# An antibody Fv against a Clostridium DUF4911 domain-containing protein

The starting design was a 232-residue antibody Fv set against a mostly helical face of its target, a DUF4911 domain-containing protein from Clostridium.

Target sequence, possibly one domain of the protein: MSEYRLDIPGNINLSDYSSIHDYMGIISQNDRFTITSRMKNSEEMKILCEMLENNSFTIVTQGDTQNGEYYITSQKER

Starting design: VH: QVQLVQSGAEVKKPGASVKVSCKASGYTFTGYYMHWVRQAPGQGLEWVGWILVRVGKPFYAQKFRGRVTMTRDTSISTAYMELSRLRSDDTAVYYCARGEYKGGGDIPPYWGRGTLVTVSS VL: QAVLTQPPSVSGAPGQRVTISCTGSSSNIGAGNYVHWYQQLPGTAPKLLIYGNSNRPSGVPDRFSGSKSGTSASLAITGLQAEDEADYYCQSEDNSLKAFVFGGGTQLTVL

Modelled complex:
Amino acid sequence: MSEYRLDIPGNINLSDYSSIHDYMGIISQNDRFTITSRMKNSEEMKILCEMLENNSFTIVTQGDTQNGEYYITSQKER
Amino acid sequence: QVQLVQSGAEVKKPGASVKVSCKASGYTFTGYYMHWVRQAPGQGLEWVGWILVRVGKPFYAQKFRGRVTMTRDTSISTAYMELSRLRSDDTAVYYCARGEYKGGGDIPPYWGRGTLVTVSS
Amino acid sequence: QAVLTQPPSVSGAPGQRVTISCTGSSSNIGAGNYVHWYQQLPGTAPKLLIYGNSNRPSGVPDRFSGSKSGTSASLAITGLQAEDEADYYCQSEDNSLKAFVFGGGTQLTVL
Repeated sequence: MSEYRLDIPGNINLSDYSSIHDYMGIISQNDRFTITSRMKNSEEMKILCEMLENNSFTIVTQGDTQNGEYYITSQKER
Repeated sequence: QVQLVQSGAEVKKPGASVKVSCKASGYTFTGYYMHWVRQAPGQGLEWVGWILVRVGKPFYAQKFRGRVTMTRDTSISTAYMELSRLRSDDTAVYYCARGEYKGGGDIPPYWGRGTLVTVSS
Repeated sequence: QAVLTQPPSVSGAPGQRVTISCTGSSSNIGAGNYVHWYQQLPGTAPKLLIYGNSNRPSGVPDRFSGSKSGTSASLAITGLQAEDEADYYCQSEDNSLKAFVFGGGTQLTVL
């Protein structure tokens, strides 16, 4: 089991979705992927979760950080 | 040798729809993204949108939302752009371009030859 | 109307240096977003010329260079040659529009 991290300074922009997409391509079964950004807006969080879940990831945990950012940790199922 | 082979020119009437295809070869199709960029005669380049091929998630420029649909078929390595309710100002060459994350951003280093869509009554 | 502003045309003599500006705003170039440049010869698809502000893809001569400062970017072409006569576009990402955006294009004439 490996853990991958992607820290996006500030809000998530279009190029960040391509970076997230690249990580999804290299993550193996049972690995974890944590994304951190200013994803306070429910729309950006919804898009991210949809992308993860549609690519066989399950959301494990999520929450606020000290710096006003948010994190989502997911795990690749298959 | 990345190749992007686009479907042939189309002539449409206002109000119709067009679906342009872009068949990819020479690389792992699901590892990248596909931009759609158009260019009206004598005009500049205009981004229409893109699709994240692995997950099938499209993003569209605001101007085209509600009229454009971007899809792909991974079994034949082909991306599609469908534009509906066509108007005369949709007359343009429509390019597909393979995006990749490089140098801190997404860049489309490989372009198709373009598909001319003409909308006239 | 283009989100990124370029001069409509520039010209230079063979061997000279020309620059093409690309002026954006705080929502795109000024937000720290990267600038890419494309060359388009008549009747052809655009070709990537510069990416990530200043990087040249393989096969692009070192007389082409890019830079970025503040809300603007610049493409420089030294040792100007007849085959450089083309249209040039800058491109970046706009965080407010949530879109990739191009400049209006610059027609380079070699005299």

Residues are numbered sequentially along each chain, and antibody residues carry the prefix VH or VL. All structures and effects on binding were computed, and none was measured.

The Fv lay along the target helix running from Leu14 to Gly25. At one end, VH Trp47, Trp50 and Phe59 and VL Phe100 surrounded target Leu14, while CDR-L3 made hydrogen bonds nearby. VH Tyr33 and Tyr101 met the middle of the helix. CDR-H2 reached its far end and a second helical stretch bearing target Ile47, Met51 and Asn55.

Each design made one substitution in the reference, meaning the best design so far, and was compared with it.

## Around target Leu14 and Ser15

Design 1 carried VH Asp106Lys, at a CDR-H3 aspartate that only grazed target Ser15 and Ser18. Predicted binding deteriorated sharply versus the reference. No reliable pose emerged, so the new contacts were unknown. A short acid can accept hydrogen bonds from serines, and a long, positive side chain may have been hard to accommodate there.

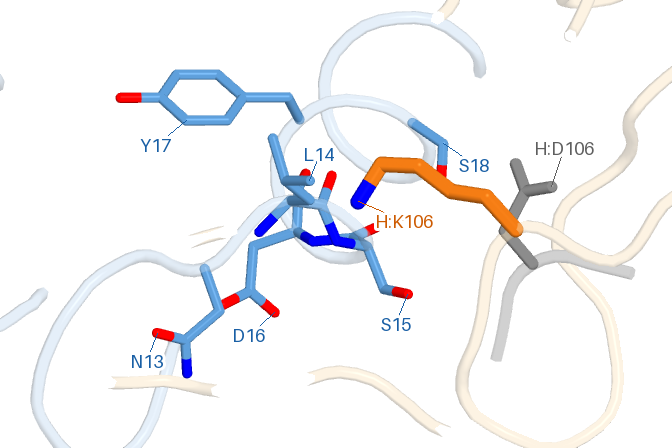
VH Asp106Lys laid onto the earlier pose, with the old side chain gray, the new one orange and target Asn13 to Ser18 blue. Dashes in these pictures mark polar contacts in a single prediction; the description keeps to bonds found in a majority of the models.

Design 2, VH Phe59Arg, replaced a CDR-H2 ring that rested against target Leu14, Tyr17 and Ile47. The expected effect on affinity was strongly detrimental. The complex could not be modelled with confidence, but the likely problem was burying a charge in a largely nonpolar patch.

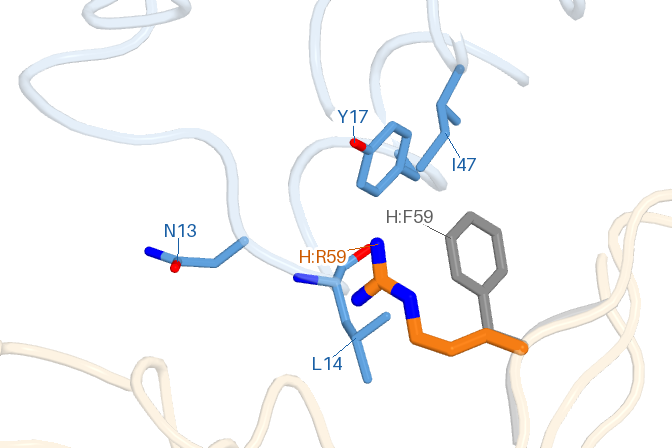
VH Phe59Arg laid onto the earlier pose, beside target Leu14, Tyr17 and Ile47.

Design 3 introduced VL Glu93Tyr in CDR-L3. The glutamate had touched target Asn13 and Leu14 and hydrogen-bonded to the backbone of Leu14 and Ser15 and to the Ser15 side chain. Judged against the reference, the substitution conferred greatly diminished predicted binding, with no dependable pose. A carboxylate suits the exposed backbone NH groups at the start of a helix, a role that a bulky phenol probably could not fill.

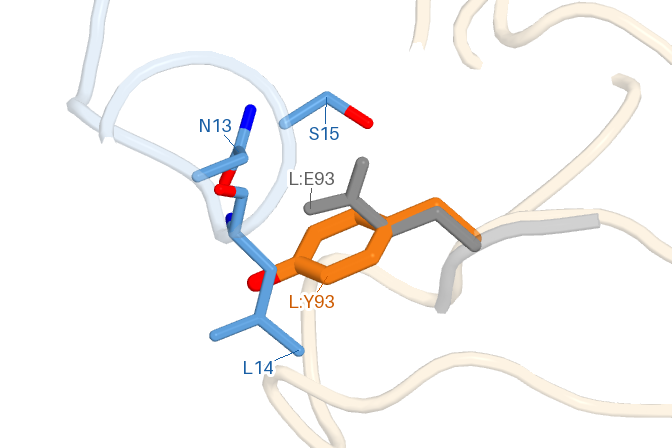
VL Glu93Tyr laid onto the earlier pose, near target Asn13, Leu14 and Ser15.

## Along the target helix toward Gly25

Design 4 made VH Tyr101Thr in CDR-H3, where the tyrosine lay against target Ser15 and Ser19. Predicted binding improved over the reference, and the substitution was carried forward. The threonine hydrogen-bonded to target Asp22. Among other shifts, VH Tyr33 gained packing against Asp22, and VL Lys98 traded its salt bridge with target Glu44 for a hydrogen bond to Asn13. A smaller side chain may have let the loop settle more comfortably on the helix.

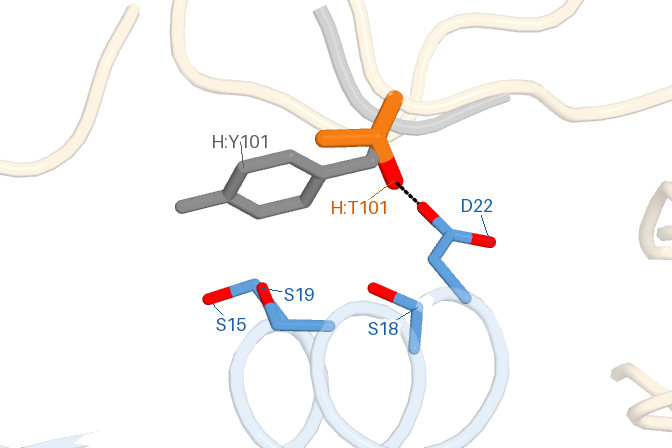
VH Tyr101Thr with target Ser15, Ser18, Ser19 and Asp22.

Design 5, VH Leu52Arg, changed a CDR-H2 leucine that now sat against target Tyr17, Ser18 and His21. The computed effect on affinity was severely detrimental. No trustworthy pose was obtained. Arginine was probably too long and too polar for a place against two rings.

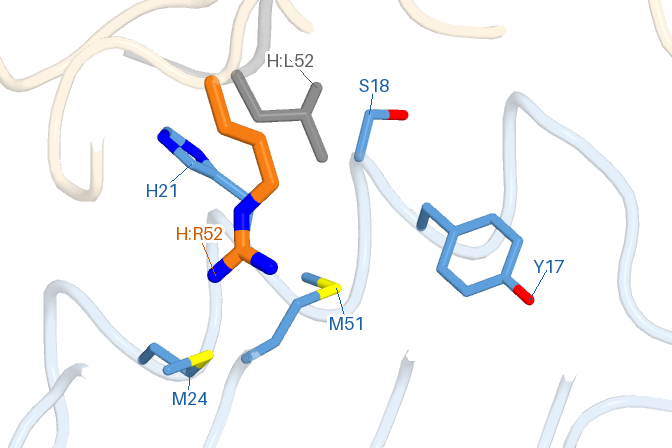
VH Leu52Arg laid onto the earlier pose, among target Tyr17, Ser18, His21, Met24 and Met51.

Design 6 put a smaller residue against the same three target residues, with VH Leu52Thr. Relative to the reference, it conferred much weaker predicted binding, and the pose was again uncertain. Threonine presumably offered too little reach and nonpolar surface, suggesting that both the size and the hydrophobicity of leucine mattered.

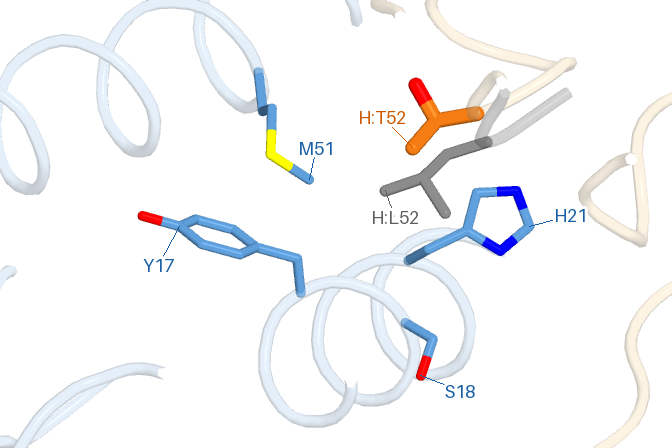
VH Leu52Thr laid onto the earlier pose, with target Tyr17, Ser18, His21 and Met51.

Design 7 carried VH Arg54Ile in CDR-H2. The arginine had packed against target His21 and Gly25, with its backbone hydrogen-bonded to His21. Modelled binding deteriorated steeply versus the reference. The isoleucine touched target Asn54 instead, and the pose shifted: VH Lys57 gained a salt bridge to target Glu43, while VH Tyr33 lost target Asp22. Arginine may have helped hold the Fv in register along the helix.

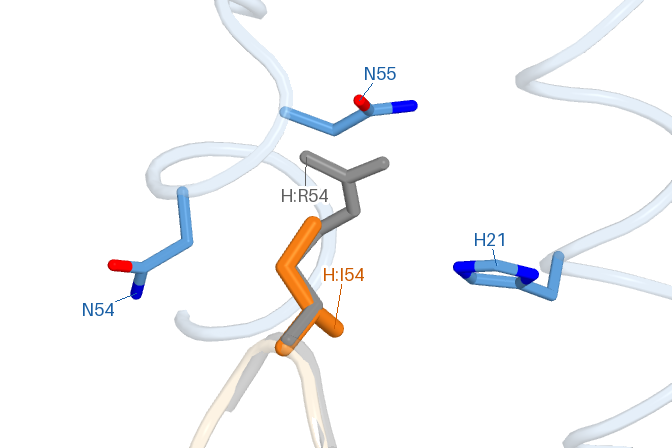
VH Arg54Ile near target His21, Asn54 and Asn55, with the earlier binder laid onto the new pose.

Design 8, VH Arg54Lys, kept the positive charge beside target His21 and Gly25. The predicted effect on affinity was strongly detrimental. Lysine preserved the backbone hydrogen bond and packing at His21 but missed Gly25, and VH Val55 lost its own contact with His21. Charge alone seemed insufficient, and the longer reach and flat guanidinium group of arginine probably counted.

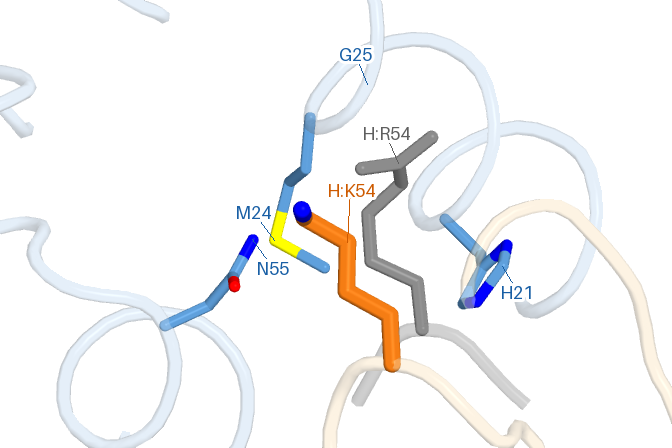
VH Arg54Lys with target His21, Met24, Gly25 and Asn55.

Design 9 made VH Thr101Ile, removing the hydroxyl from the residue that bonded to target Asp22. Judged against the reference, it conferred improved predicted binding and was kept. Isoleucine gave up the hydrogen bond and packed against target Ser18 and Ser19. Both threonine and isoleucine branch at the beta carbon, so a compact, branched shape may have mattered more than the polar contact.

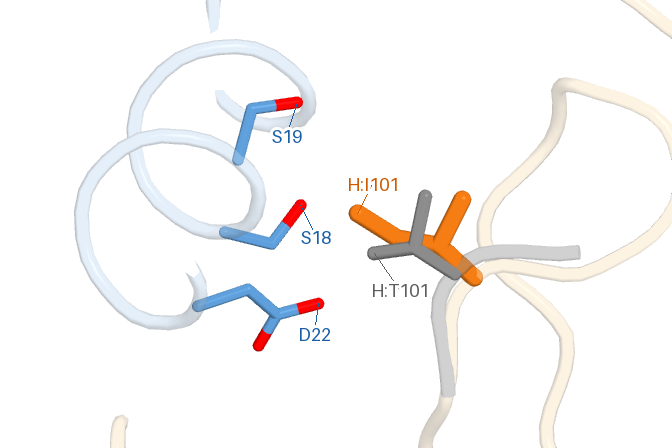
VH Thr101Ile with target Ser18, Ser19 and Asp22.

Design 10 introduced VH Tyr33Leu in CDR-H1, where the tyrosine covered target Ser18, His21 and Asp22 and hydrogen-bonded to Asp22. Predicted binding deteriorated versus the reference. Leucine reached only Ser18, and neighbouring contacts rearranged, with VH Trp50 losing target Ser18 and VH Leu52 exchanging target Tyr17 for Met51. The cost may have come from leucine disturbing the surrounding packing.

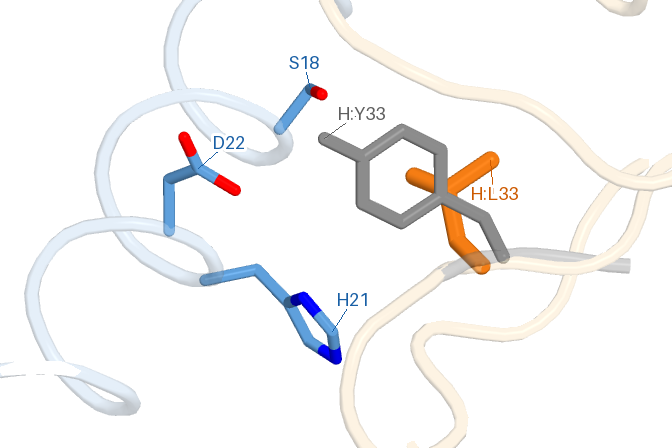
VH Tyr33Leu with target Ser18, His21 and Asp22.

## The CDR-H2 tip and neighbouring CDR-H1

Design 11, VH Gly56Asp, added a side chain at a CDR-H2 position that had no persistent contact with the target. The expected effect on affinity was beneficial, and this design became the reference. The aspartate made no lasting contact either. Elsewhere, VL Glu93 gained packing against target Ser15, and VH Lys57 left target Ile47. These contacts did not explain the gain, though an effect on loop shape or charge was possible.

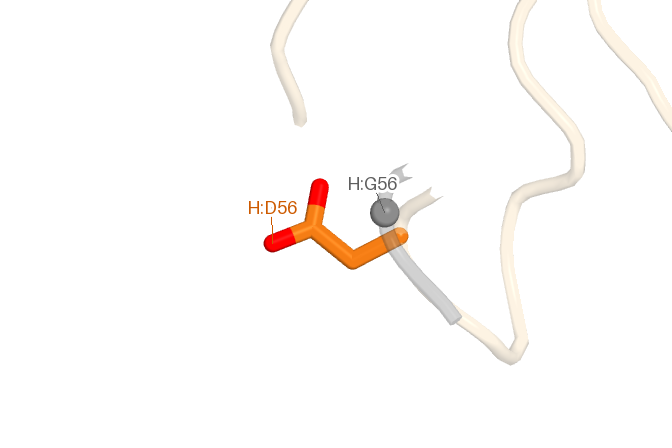
VH Gly56Asp, with no target residue close enough to be drawn.

Design 12 carried VH Val53Gln, at a valine that just brushed target His21. Compared with the reference, it conferred greatly diminished predicted binding. Glutamine also only skimmed His21. VH Leu52 lost target Ser18, while VH Arg54 and Lys57 picked up target Met24 and Ile47, respectively. Such modest changes hardly accounted for the result, and the valine may have served mainly to support the loop.

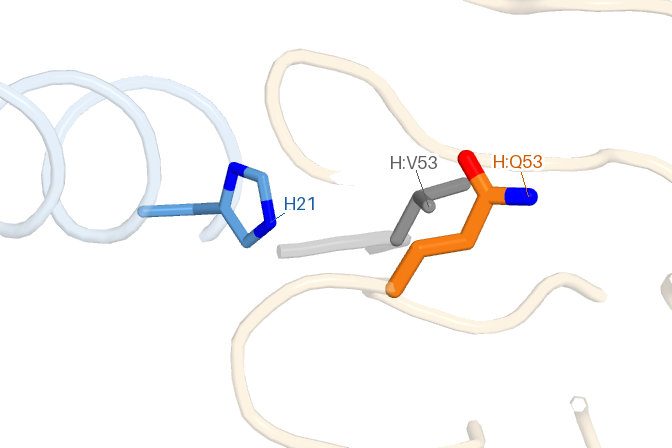
VH Val53Gln beside target His21.

Design 13, VH Tyr33Ala, removed the ring that lay on target Ser18, His21 and Asp22, along with its hydrogen bond. Predicted binding held about steady versus the reference, so the tyrosine stayed. Alanine made no stable contact, but VH Leu52 gained target Met51, VH Ile101 gained target Ser19, and the VH Asp106 backbone bonded to target Ser15. These gains may have compensated. Since alanine was tolerated where leucine was not, the leucine penalty probably reflected awkward shape more than the missing ring.

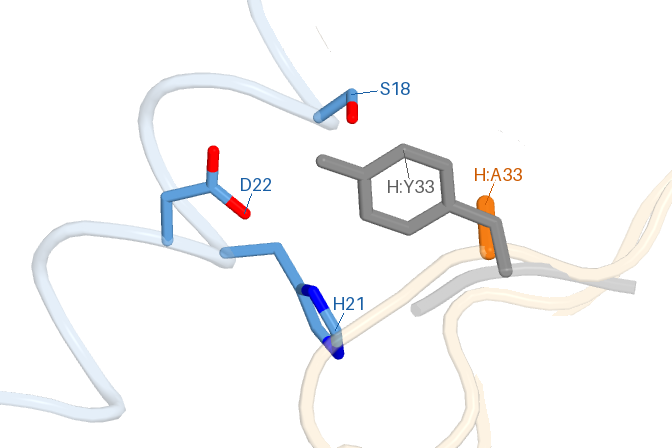
VH Tyr33Ala with target Ser18, His21 and Asp22.

Design 14 made VH Val55Thr. The valine had nestled among target His21, Met24, Met51 and Asn55, with its backbone hydrogen-bonded to Asn55. The computed effect on affinity was heavily detrimental. Threonine retained only the two methionines, while VH Leu52 and VL Glu93 also lost some packing. Because the two side chains are nearly the same size, the likely cost was placing a hydroxyl where a methyl group had met nonpolar surface.

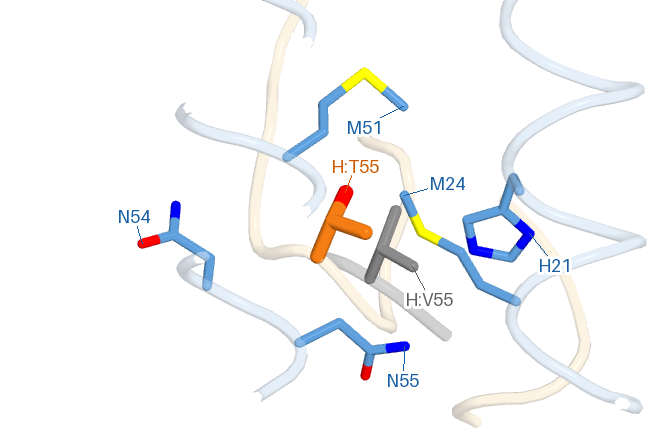
VH Val55Thr with target His21, Met24, Met51, Asn54 and Asn55.

## The Leu14 and His21 sides of the target site

Design 15, VL Glu93Asp, shortened the acid that bonded to the backbone of target Leu14 and Ser15 and to the Ser15 hydroxyl. Judged against the reference, it conferred far weaker predicted binding. Aspartate lost those hydrogen bonds and scarcely reached Ser15. Together with the tyrosine result, this suggested that the site needed a carboxylate held at the full length of glutamate.

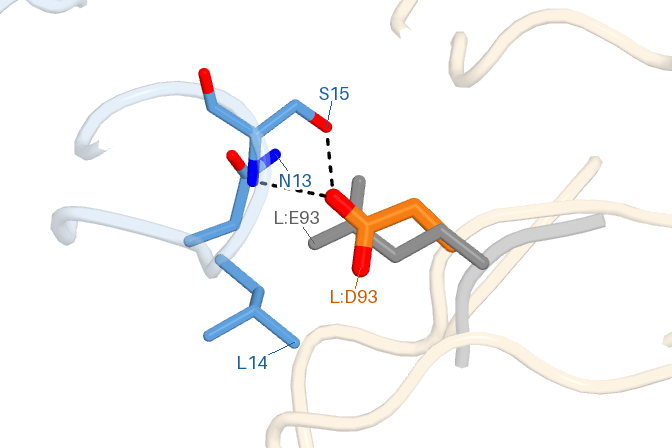
VL Glu93Asp with target Asn13, Leu14 and Ser15.

Design 16 introduced VH Val53Tyr, placing a ring where valine had only glancing contact with target His21. Modelled binding deteriorated sharply versus the reference, and no credible pose was found. As with glutamine, a larger side chain lacking the beta branch may have distorted CDR-H2, although no contacts were available to confirm it.

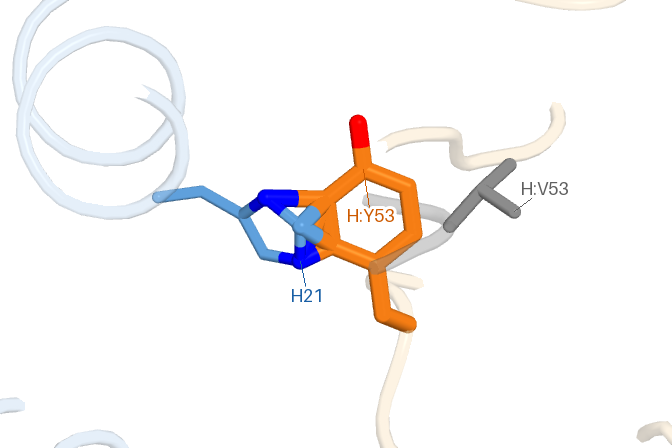
VH Val53Tyr beside target His21.

Design 17, VH Phe59Thr, put a small polar residue in place of the ring spanning target Leu14, Tyr17 and Ile47. The expected effect on affinity was strongly detrimental, and the Fv could not be placed reliably. Threonine and arginine both lack the broad nonpolar face of phenylalanine, so losing that face was a plausible common cause, beyond any penalty for charge.

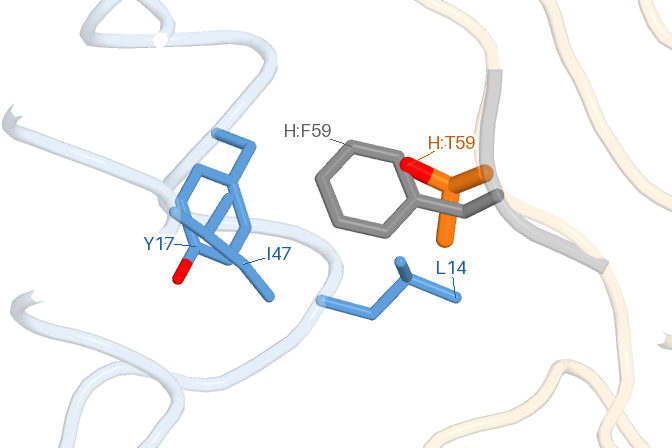
VH Phe59Thr laid onto the earlier pose, with target Leu14, Tyr17 and Ile47.

Design 18 carried VH Arg54His, at the arginine lying along target His21 and Gly25. Against the reference, it conferred greatly diminished predicted binding. Histidine hydrogen-bonded to target His21 and packed against it and Met51, but the pose moved. VH Tyr33 left target Asp22 for Tyr17, and VH Trp50 lost target Ser18. Every replacement for this arginine had lost Gly25, consistent with its reach helping to anchor this end of the site.

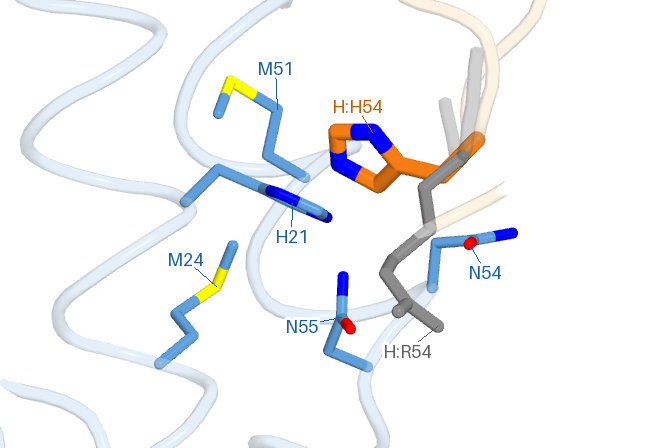
VH Arg54His near target His21, Met24, Met51, Asn54 and Asn55, with the earlier binder laid onto the new pose.

## The whole interface

The best design overall was design 11, which carried VH Gly56Asp/Tyr101Ile relative to the start. It was predicted to bind far better than the starting design, and its interface was modelled with confidence.

Final design: VH: QVQLVQSGAEVKKPGASVKVSCKASGYTFTGYYMHWVRQAPGQGLEWVGWILVRVDKPFYAQKFRGRVTMTRDTSISTAYMELSRLRSDDTAVYYCARGEIKGGGDIPPYWGRGTLVTVSS VL: QAVLTQPPSVSGAPGQRVTISCTGSSSNIGAGNYVHWYQQLPGTAPKLLIYGNSNRPSGVPDRFSGSKSGTSASLAITGLQAEDEADYYCQSEDNSLKAFVFGGGTQLTVL

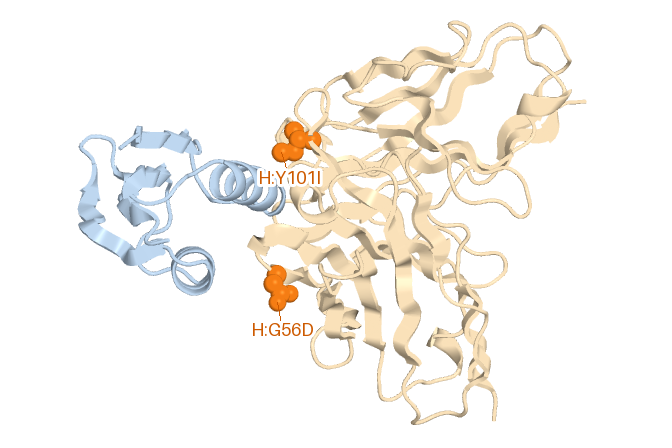
The whole final complex, with the target pale blue, the binder pale orange and the side chains that differ from the start as orange spheres.

Around target Leu14, the predictions favored an aromatic cluster with acids beside it. VH Phe59 bridged the two helical stretches, alongside VH Trp47, VH Trp50 and VL Phe100, which were never varied. VL Glu93 supplied an acid long enough to reach the start of the helix, and VH Asp106 ended up against target Ser15 and hydrogen-bonded to Ser18.

Around target His21, they favored aliphatic side chains at VH Leu52 and Val55 and the full reach of VH Arg54. Mid-helix, a compact branched residue was preferred at VH 101, with isoleucine the best of those tried, while VH 33 accepted tyrosine or alanine better than leucine. VH Val53 and Asp56 were also preferred despite little or no target contact.

The predictions argued against polar or charged residues in the nonpolar patches, lysine at VH 106 and larger side chains at VH 53. They also cautioned against trusting conservative swaps, since VH Arg54Lys, VH Val55Thr and VL Glu93Asp each carried a large predicted cost.